# Substitutions in a nanobody against a MerR family regulator

The target is a transcriptional regulator of the MerR family.

Target sequence: MRVGALARQTGMTRDTIRFYERRGLISSRPSQDPSNSYRDYPDDTVDRLDMIAQARDAGMSIAELEVLVRVMETGDLETFDADRFLAGKIAEIKASIERSKRFVAVLEATRKALSRAVQ

Starting nanobody, numbered sequentially along the chain: DVQLVESGGGLVQAGGSLGLSCAASGTSGLILAVGWYRQAPGKQREMVATSFAFGGTIYADSAKGRFTISRDNAKNTVYLQMNSLKPEDTAVYYCNYFLYSSSRGFEEYWGQGTQVTVSS

The predicted pose of the binder on its target:
């Protein structure tokens, strides 16, 4: 899959996709056509980018994503306390969920008040 | 539908070898992790080996140096080569797939298990 098709399917810019590749979050291969210099991405790259987007939306930094990918690339748990890192991120995300739930309640109350004002 | 079919279990003498396989069908999206777990009688299920989407592998301390996880993506199959088997390796071995797709989210699947028995 070429970067243009990948951008269309994910809604990401080509620059964003290339940035993620430079940071090691996705990978590509040289095109099999020797007459061009285009890069080909594996078909599962769409799902990788979707997962990256969800993690970013949940508040994970690029640096934190690089740590997770590196652990999954190497399997090295001896020099990095992956359990403590993941537990910390889970706690942060759980706290964010609770904040979002509180704000949904605010939005529901506002919608109800505005509906009454229109009546 | 996702189906996982384990095979390769059986009876083996201590010091021997077995190769397990797990053929998956109906999988789609990203395979985040695929691996092997085992459960001996009266014990909790434990991780033996895991292969991650990004190529890294993790082994339980009891498996390091003796067991090797590998994948054949064209066959959608994961393998566990078990060498230098010991009686304490006797267990039911399960394959596990952890998947992600935008349409279905996160999904986890377990095989039915294959018995490995190591006699002294």
């Amino acid at each position: 899959m070429r970067v243009g098709a990948l951008a269309r399917q994910t809604g990401m810019t080509r620059d964003t996709i290339r940035f993620y590749e430079r940071r090691g979050l996705i990978s590509s291969r040289p095109s099999q056509d020797p007459s061009n210099s285009y890069r080909d991405y594996p078909d599962d790259t769409v799902d990788r980018l979707d997962m990256i987007a969800q993690a970013r939306d949940a508040g994970m930094s690029i640096a934190e994503l690089e740590v997770l990918v590196r652990v999954m690339e190497t399997g090295d748990l001896e020099t990095f306390d992956a359990d403590r890192f993941l537990a910390g991120k889970i706690a942060e995300i759980k706290a964010s969920i609770e904040r979002s739930k509180r704000f949904v309640a605010v939005l529901e109350a506002t919608r109800k008040a505005l509906s009454r004002a229109v009546q | 539908d996702v189906q996982l079919v384990e095979s390769g279990g059986g009876l083996v003498q201590a010091g021997g070898s077995l190769g397990l396989s797990c053929a998956a069908s109906g999988t789609s999206g990203l395979i985040l992790a695929v691996g092997w777990y085992r459960q001996a009688p009266g014990k909790q299920r434990e991780m033996v080996a895991t292969s991650f989407a990004f190529g890294g592998t993790i082994y339980a301390d009891s498996a390091k140096g003796r067991f090797t996880i590998s994948r054949d993506n064209a066959k959608n199959t994961v393998y566990l080569q078990m060498n230098s088997l010991k009686p304490e390796d006797t267990a039911v071995y399960y394959c596990n797939y952890f998947l992600y797709s935008s349409s279905r989210g996160f999904e986890e699947y377990w095989g039915q298990g294959t018995q490995v028995t190591v006699s002294s």

All structures and binding effects here are model predictions, and experiments might show something different.

## Y100R

Is the Y100R variant a gain, a loss or neutral for binding? A large predicted loss.

The binder's Tyr100, in CDR3, lies against the target's helical Asp47, Asp50 and Met51, and hydrogen-bonds to Asp50 and Gln54. Arginine might seem suited to two aspartates, but the variant has no reliable bound structure. Charge apparently cannot replace a ring that both packs and presents a hydroxyl.

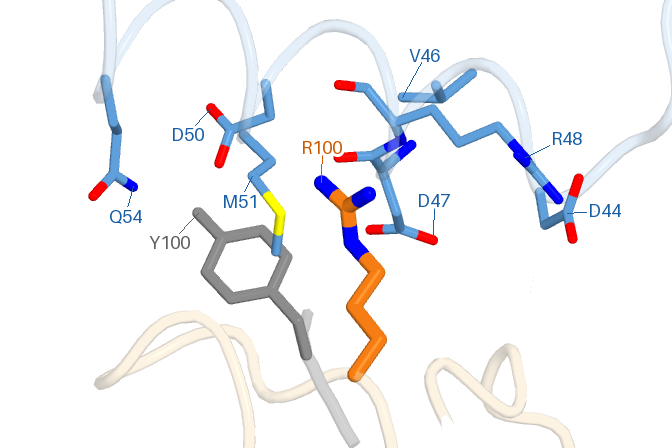
Y100R laid onto the starting pose, with the old side chain gray, the new one orange and target residues blue, including Asp47, Asp50, Met51 and Gln54. Dashes in these pictures mark polar contacts in a single prediction; the text goes by what most predictions agree on, which may be fewer bonds.

## G29A + F52M + S102Y

How should G29A + F52M + S102Y rank against the working design? Far below it in predicted binding.

Beforehand, the binder's Gly29 (CDR1) grazes the target's Asp47, its Phe52 (CDR2) rests on Met72, and its Ser102 (CDR3) sits against Asp50. The variant cannot be placed with confidence. A stiffer loop, a lost ring or crowding could each be responsible, so the starting sequence remains the working design.

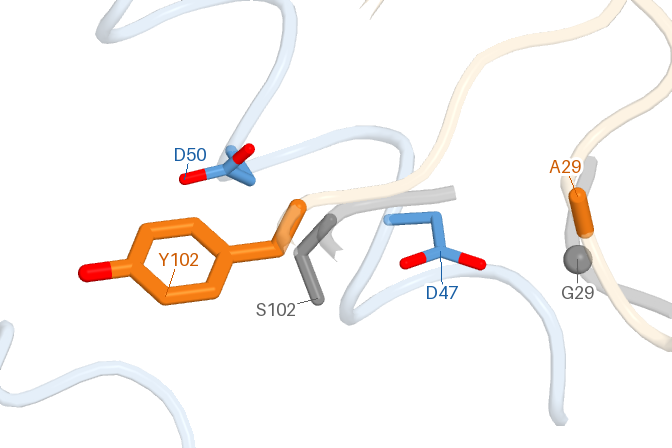
S102Y and G29A with the target's Asp47 and Asp50.

## L30W

Should L30W go into an affinity-maturation round? Yes; it is predicted to boost binding.

The binder's Leu30, in CDR1, packs against the target's Asp44 and Arg48. Tryptophan keeps both contacts and also reaches Met51. Its broad ring probably covers more of this helical surface, outweighing the loss of a hydrogen bond from the binder's Ala53 backbone to the target's Arg48. L30W joins the working design.

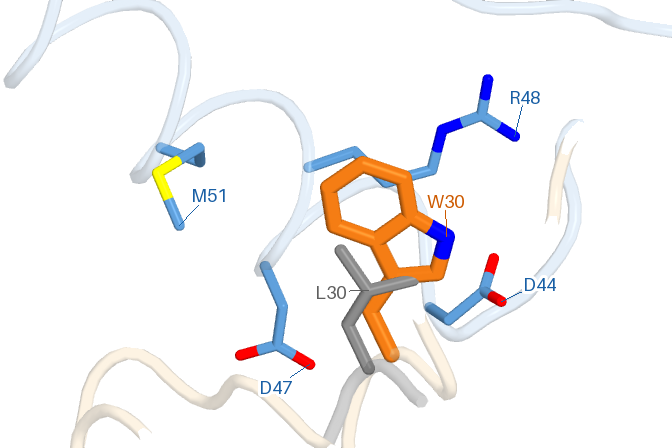
L30W with the target's Asp44, Asp47, Arg48 and Met51.

## G56R

Does G56R help or hurt binding? It hurts badly, according to the prediction.

The binder's Gly56, in CDR2, makes backbone-to-backbone hydrogen bonds with the target's Met72 and Glu73. Arginine loses these and leans on the target's Gly75 instead. The binder's Phe52 also leaves Met72 and its Ile58 leaves Leu77, while its Ser102 gains a hydrogen bond to Asp47. Glycine probably permits a close backbone approach that arginine prevents, and it stays.

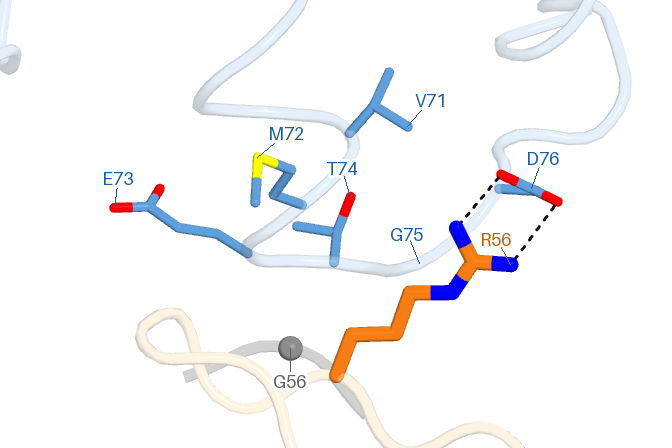
G56R with the target's Met72, Glu73, Thr74 and Gly75.

## W30L + I31T + F52Y

What is the effect of W30L + I31T + F52Y on binding? Negative, and strongly so in the model.

The variant removes the binder's Trp30 from the target's Asp44, Arg48 and Met51, makes the non-contacting Ile31 polar, and adds a hydroxyl to the ring that meets the target's Met72. No dependable complex emerges. The starting design docks with Leu30, so the other substitutions probably contribute, though their shares are unknown. None is kept.

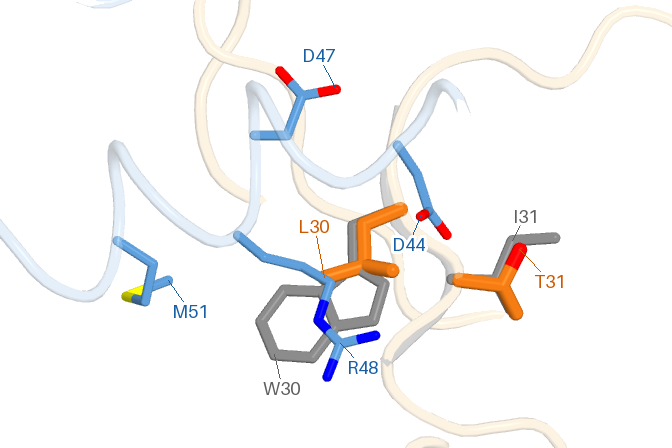
W30L and I31T laid onto the working design's pose, with the target's Asp44, Asp47, Arg48 and Met51.

## L32I

Does L32I send binding up, send it down or leave it flat? Down, by a wide predicted margin.

The binder's Leu32, in CDR1, touches the target's Met51 in the starting design but has no consistent contact in the working design. With isoleucine, the binding pose becomes uncertain. The contacts do not explain this result, and leucine stays for now.

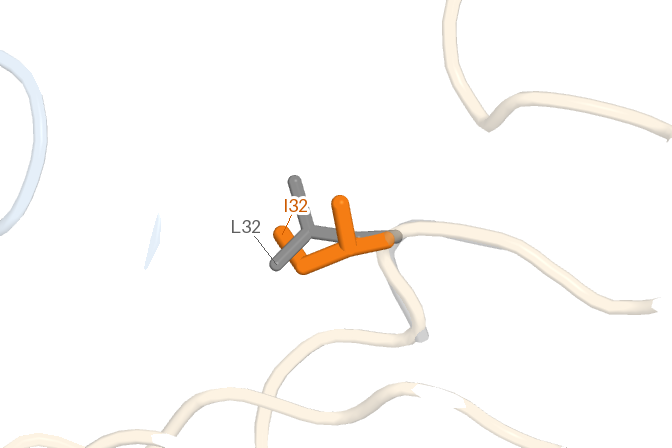
L32I laid onto the working design's pose, with no target residue close enough to draw.

## Y100G

Does Y100G count as a gain, a loss or neutral? A heavy loss in predicted binding.

Glycine removes the whole side chain with which the binder's Tyr100 covers the target's Asp47, Asp50 and Met51 and hydrogen-bonds to Asp50 and Gln54. The model finds no convincing placement, as might be expected if this residue anchors CDR3. Tyr100 is retained.

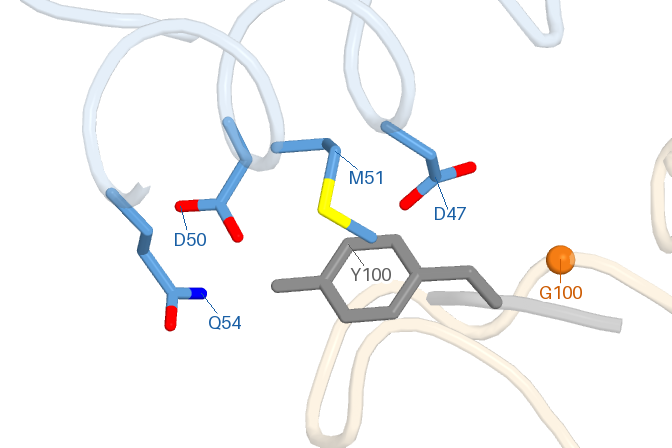
Y100G laid onto the working design's pose, with the target's Asp47, Asp50, Met51 and Gln54.

## A53S

Where should the A53S variant rank relative to the working design? Above it in predicted binding.

The binder's Ala53, in CDR2, makes no lasting contact at this stage, and serine only brushes the target's Arg48. A small polar group may suit the edge of that charged side chain, but so faint a contact does not really account for the gain. A53S is carried forward alongside L30W.

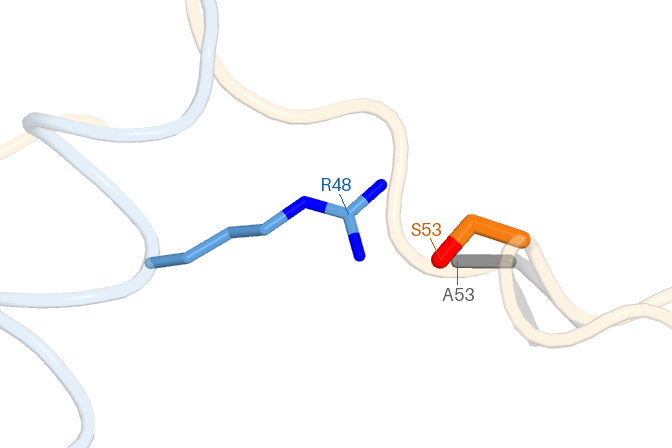
A53S with the target's Arg48.

## F54R + Y100G + S101A

Does F54R + Y100G + S101A belong in an affinity-maturation round? No; it is predicted to undermine binding severely.

Two binder rings go at once: Phe54 in CDR2, which lies on the target's Val69, Met72 and Glu73, and Tyr100, which spans Asp47 to Gln54. The binder's Ser101 only skims the target's Asp47. The resulting pose is unreliable. Y100G alone has already had that effect, so this variant says little about the other two substitutions.

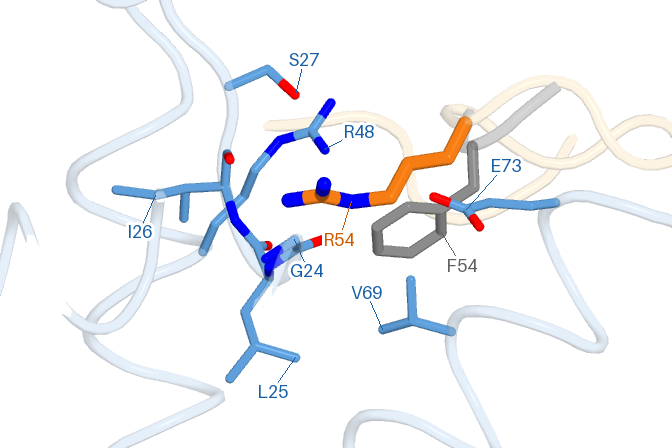
F54R laid onto the working design's pose, with target residues including Ser27, Arg48, Val69 and Glu73.

## Y100F

Is binding helped or hurt by Y100F? Hurt, and greatly, in the prediction.

Phenylalanine keeps the ring of the binder's Tyr100 and lacks only its hydroxyl, yet no trustworthy bound structure remains. This suggests that the hydrogen bonds to the target's Asp50 and Gln54 matter as well as the packing. Taken with arginine and glycine, it points to a site that needs ring and hydroxyl together.

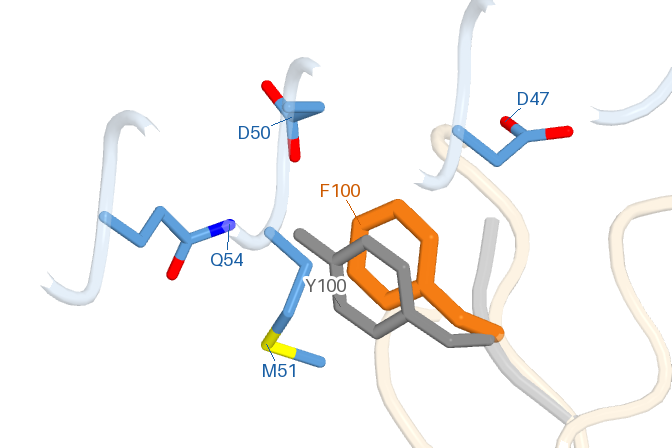
Y100F laid onto the working design's pose, with the target's Asp47, Asp50, Met51 and Gln54.

## F98Q

What verdict describes the effect of F98Q on binding? Negative, with a large predicted drop.

The binder's Phe98, in CDR3, has no stable contact with the target, but glutamine here leaves the docking unresolved. Interface contacts offer no explanation. The ring may support the binder's own loops in a way that a flexible polar side chain cannot, and it is kept.

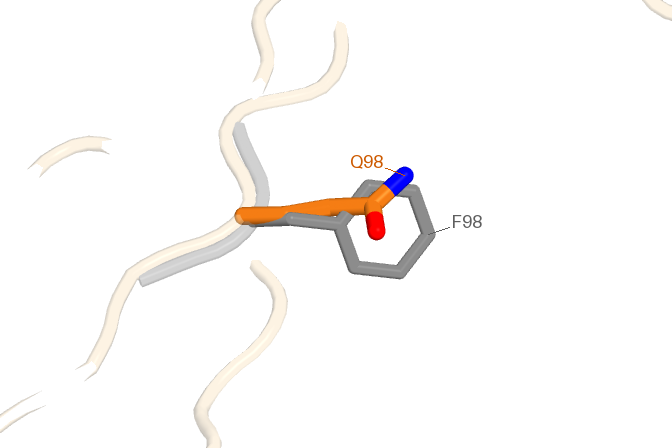
F98Q laid onto the working design's pose, with no target residue within drawing range.

## F54I

Up, down or flat: where does F54I take binding? Sharply down, as modelled.

Isoleucine at binder position 54 touches the same target residues as phenylalanine: Val69, Met72 and Glu73. The identity of the partners therefore does not explain the drop. A smaller, branched side chain plausibly fills this patch less well than a flat ring, so Phe54 stays.

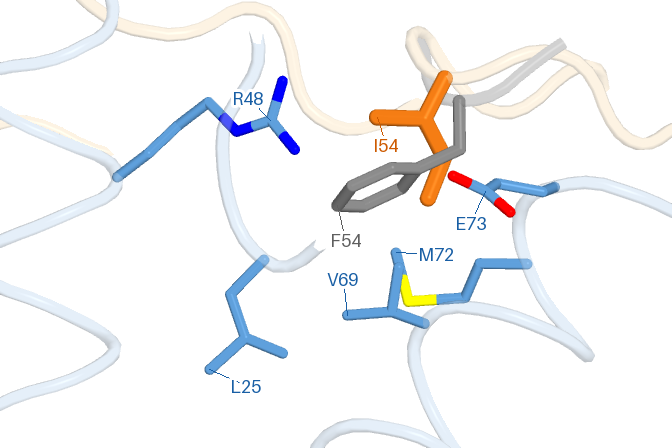
F54I with the target's Leu25, Arg48, Val69, Met72 and Glu73.

## G55E

Which label fits G55E: gain, loss or neutral? Loss, and the predicted loss is large.

The binder's Gly55, in CDR2, lightly touches the target's Met72 and Glu73. With glutamate, the model cannot settle on a pose. The new negative charge may repel the target's Glu73, or the loop may need glycine's flexibility to position the binder's Phe54 and Gly56. Gly55 remains.

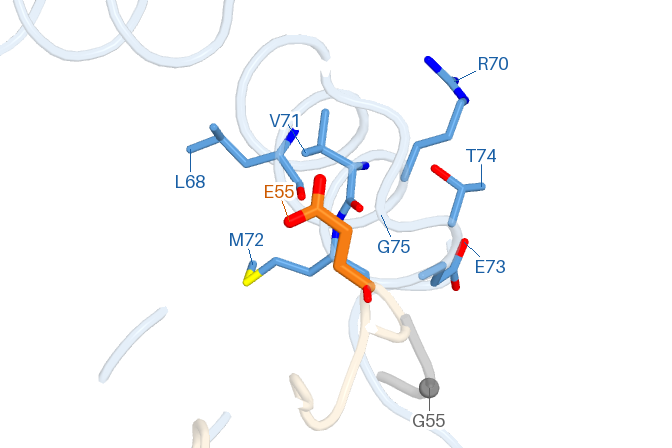
G55E laid onto the working design's pose, with target residues including Met72, Glu73 and Thr74.

## L32I + S102R + F106L

How does L32I + S102R + F106L rank against the working design? Above it, with stronger predicted binding.

The binder's Ser102 sits against the target's Asp50 and makes a backbone hydrogen bond to Asp47. Arg102 keeps both, adds packing on Val46 and hydrogen-bonds to the backbone of the target's Gln9. A long, positive side chain plausibly suits this acidic area.

At binder position 32, a faint touch on the target's Met72 disappears, and position 106 in CDR3 has no regular contact before or after. Arg102 makes the visible additions, but no variant isolates it. L32I does poorly alone in an earlier background, so its effect seems to depend on context. All three substitutions enter the working design.

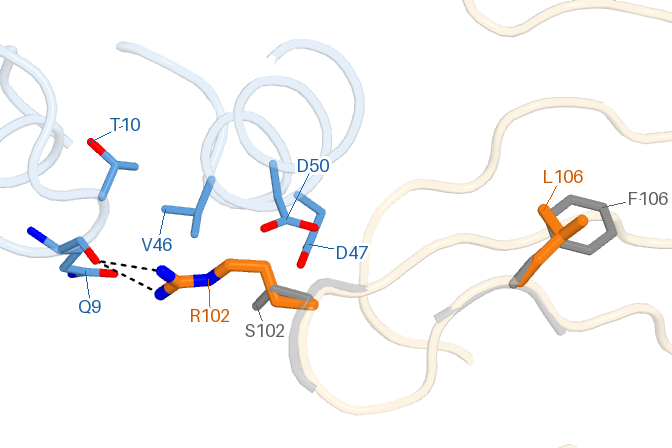
S102R and F106L with the target's Gln9, Thr10, Val46, Asp47 and Asp50.

## F54R

Should F54R by itself go forward to affinity maturation? No; it is expected to weaken binding greatly.

The binder's Arg54 hydrogen-bonds to the target's Ser27 and engages Glu73 through packing, a salt bridge and a backbone hydrogen bond. However, it gives up phenylalanine's contacts with Val69 and Met72 and comes close to the target's like-charged Arg48.

Other contacts shift too. The binder's Trp30 leaves Asp44 and, with Ile32, meets the target's Met72, while its Phe52 moves from Met72 to Glu73 and its Gly56 loses the backbone bond to Met72. The new polar contacts apparently cannot repay the repulsion and disturbed packing.

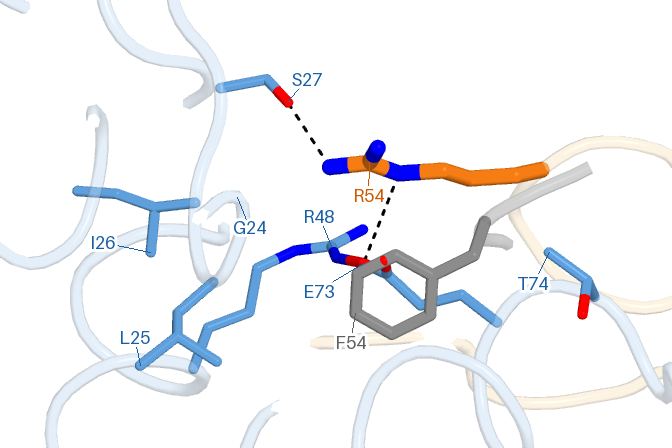
F54R with target residues including Ser27, Arg48 and Glu73.

## F54I + F98L + R102S

Would F54I + F98L + R102S help binding or hurt it? It is predicted to hurt considerably.

The binder's Ile54 still meets the target's Val69, Met72 and Glu73, and its Leu98, like Phe98, makes no sustained contact. Its Ser102 retains the target's Asp47 and Asp50 but loses Gln9 and Val46. Because F54I is already harmful alone, the cost of the other two cannot be judged. None is adopted.

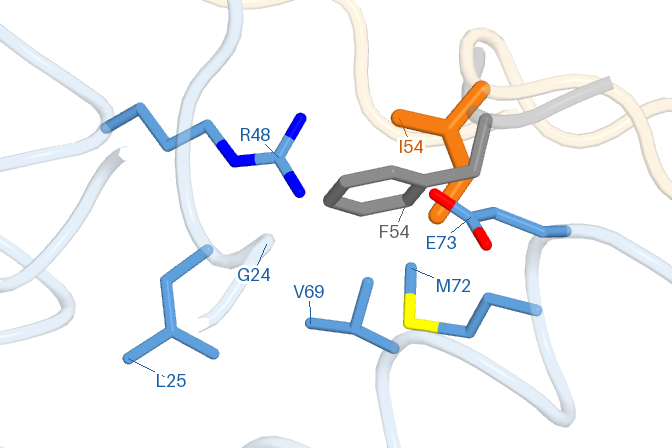
F54I with target residues including Arg48, Val69, Met72 and Glu73.

## What this target wants from a binder

The best design overall carries L30W + L32I + A53S + S102R + F106L. It has a confidently modelled interface and far better predicted binding than the start.

Final sequence: DVQLVESGGGLVQAGGSLGLSCAASGTSGWIIAVGWYRQAPGKQREMVATSFSFGGTIYADSAKGRFTISRDNAKNTVYLQMNSLKPEDTAVYYCNYFLYSRSRGLEEYWGQGTQVTVSS

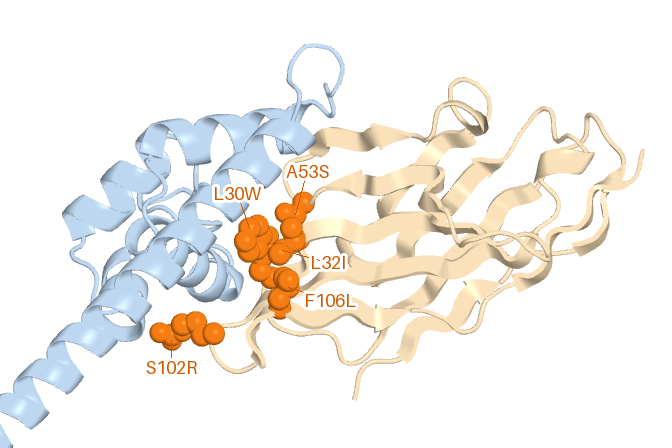
The final complex, with the target pale blue, the binder pale orange and side chains that differ from the start as orange spheres.

On the target's helical surface from Asp44 to Gln54, the predictions favor a broad tryptophan at binder position 30 and a tyrosine at 100, whose ring and hydroxyl both appear necessary. They also favor serine at 53, for unclear reasons. Arginine at 102 reaches the target's Gln9 and Val46, although its support comes only from combined substitutions.

Around the target's Val69 to Leu77, they favor the binder's Phe54 for packing and Gly55 and Gly56 for a close backbone approach. The binder's Phe52 and Ile58 complete this patch, though neither is tested alone.

The predictions argue against replacing the binder's Tyr100, putting isoleucine or arginine at 54, or adding long, charged side chains at 55 and 56. They also discourage assuming that a residue away from the interface, such as the binder's Phe98, is free to change.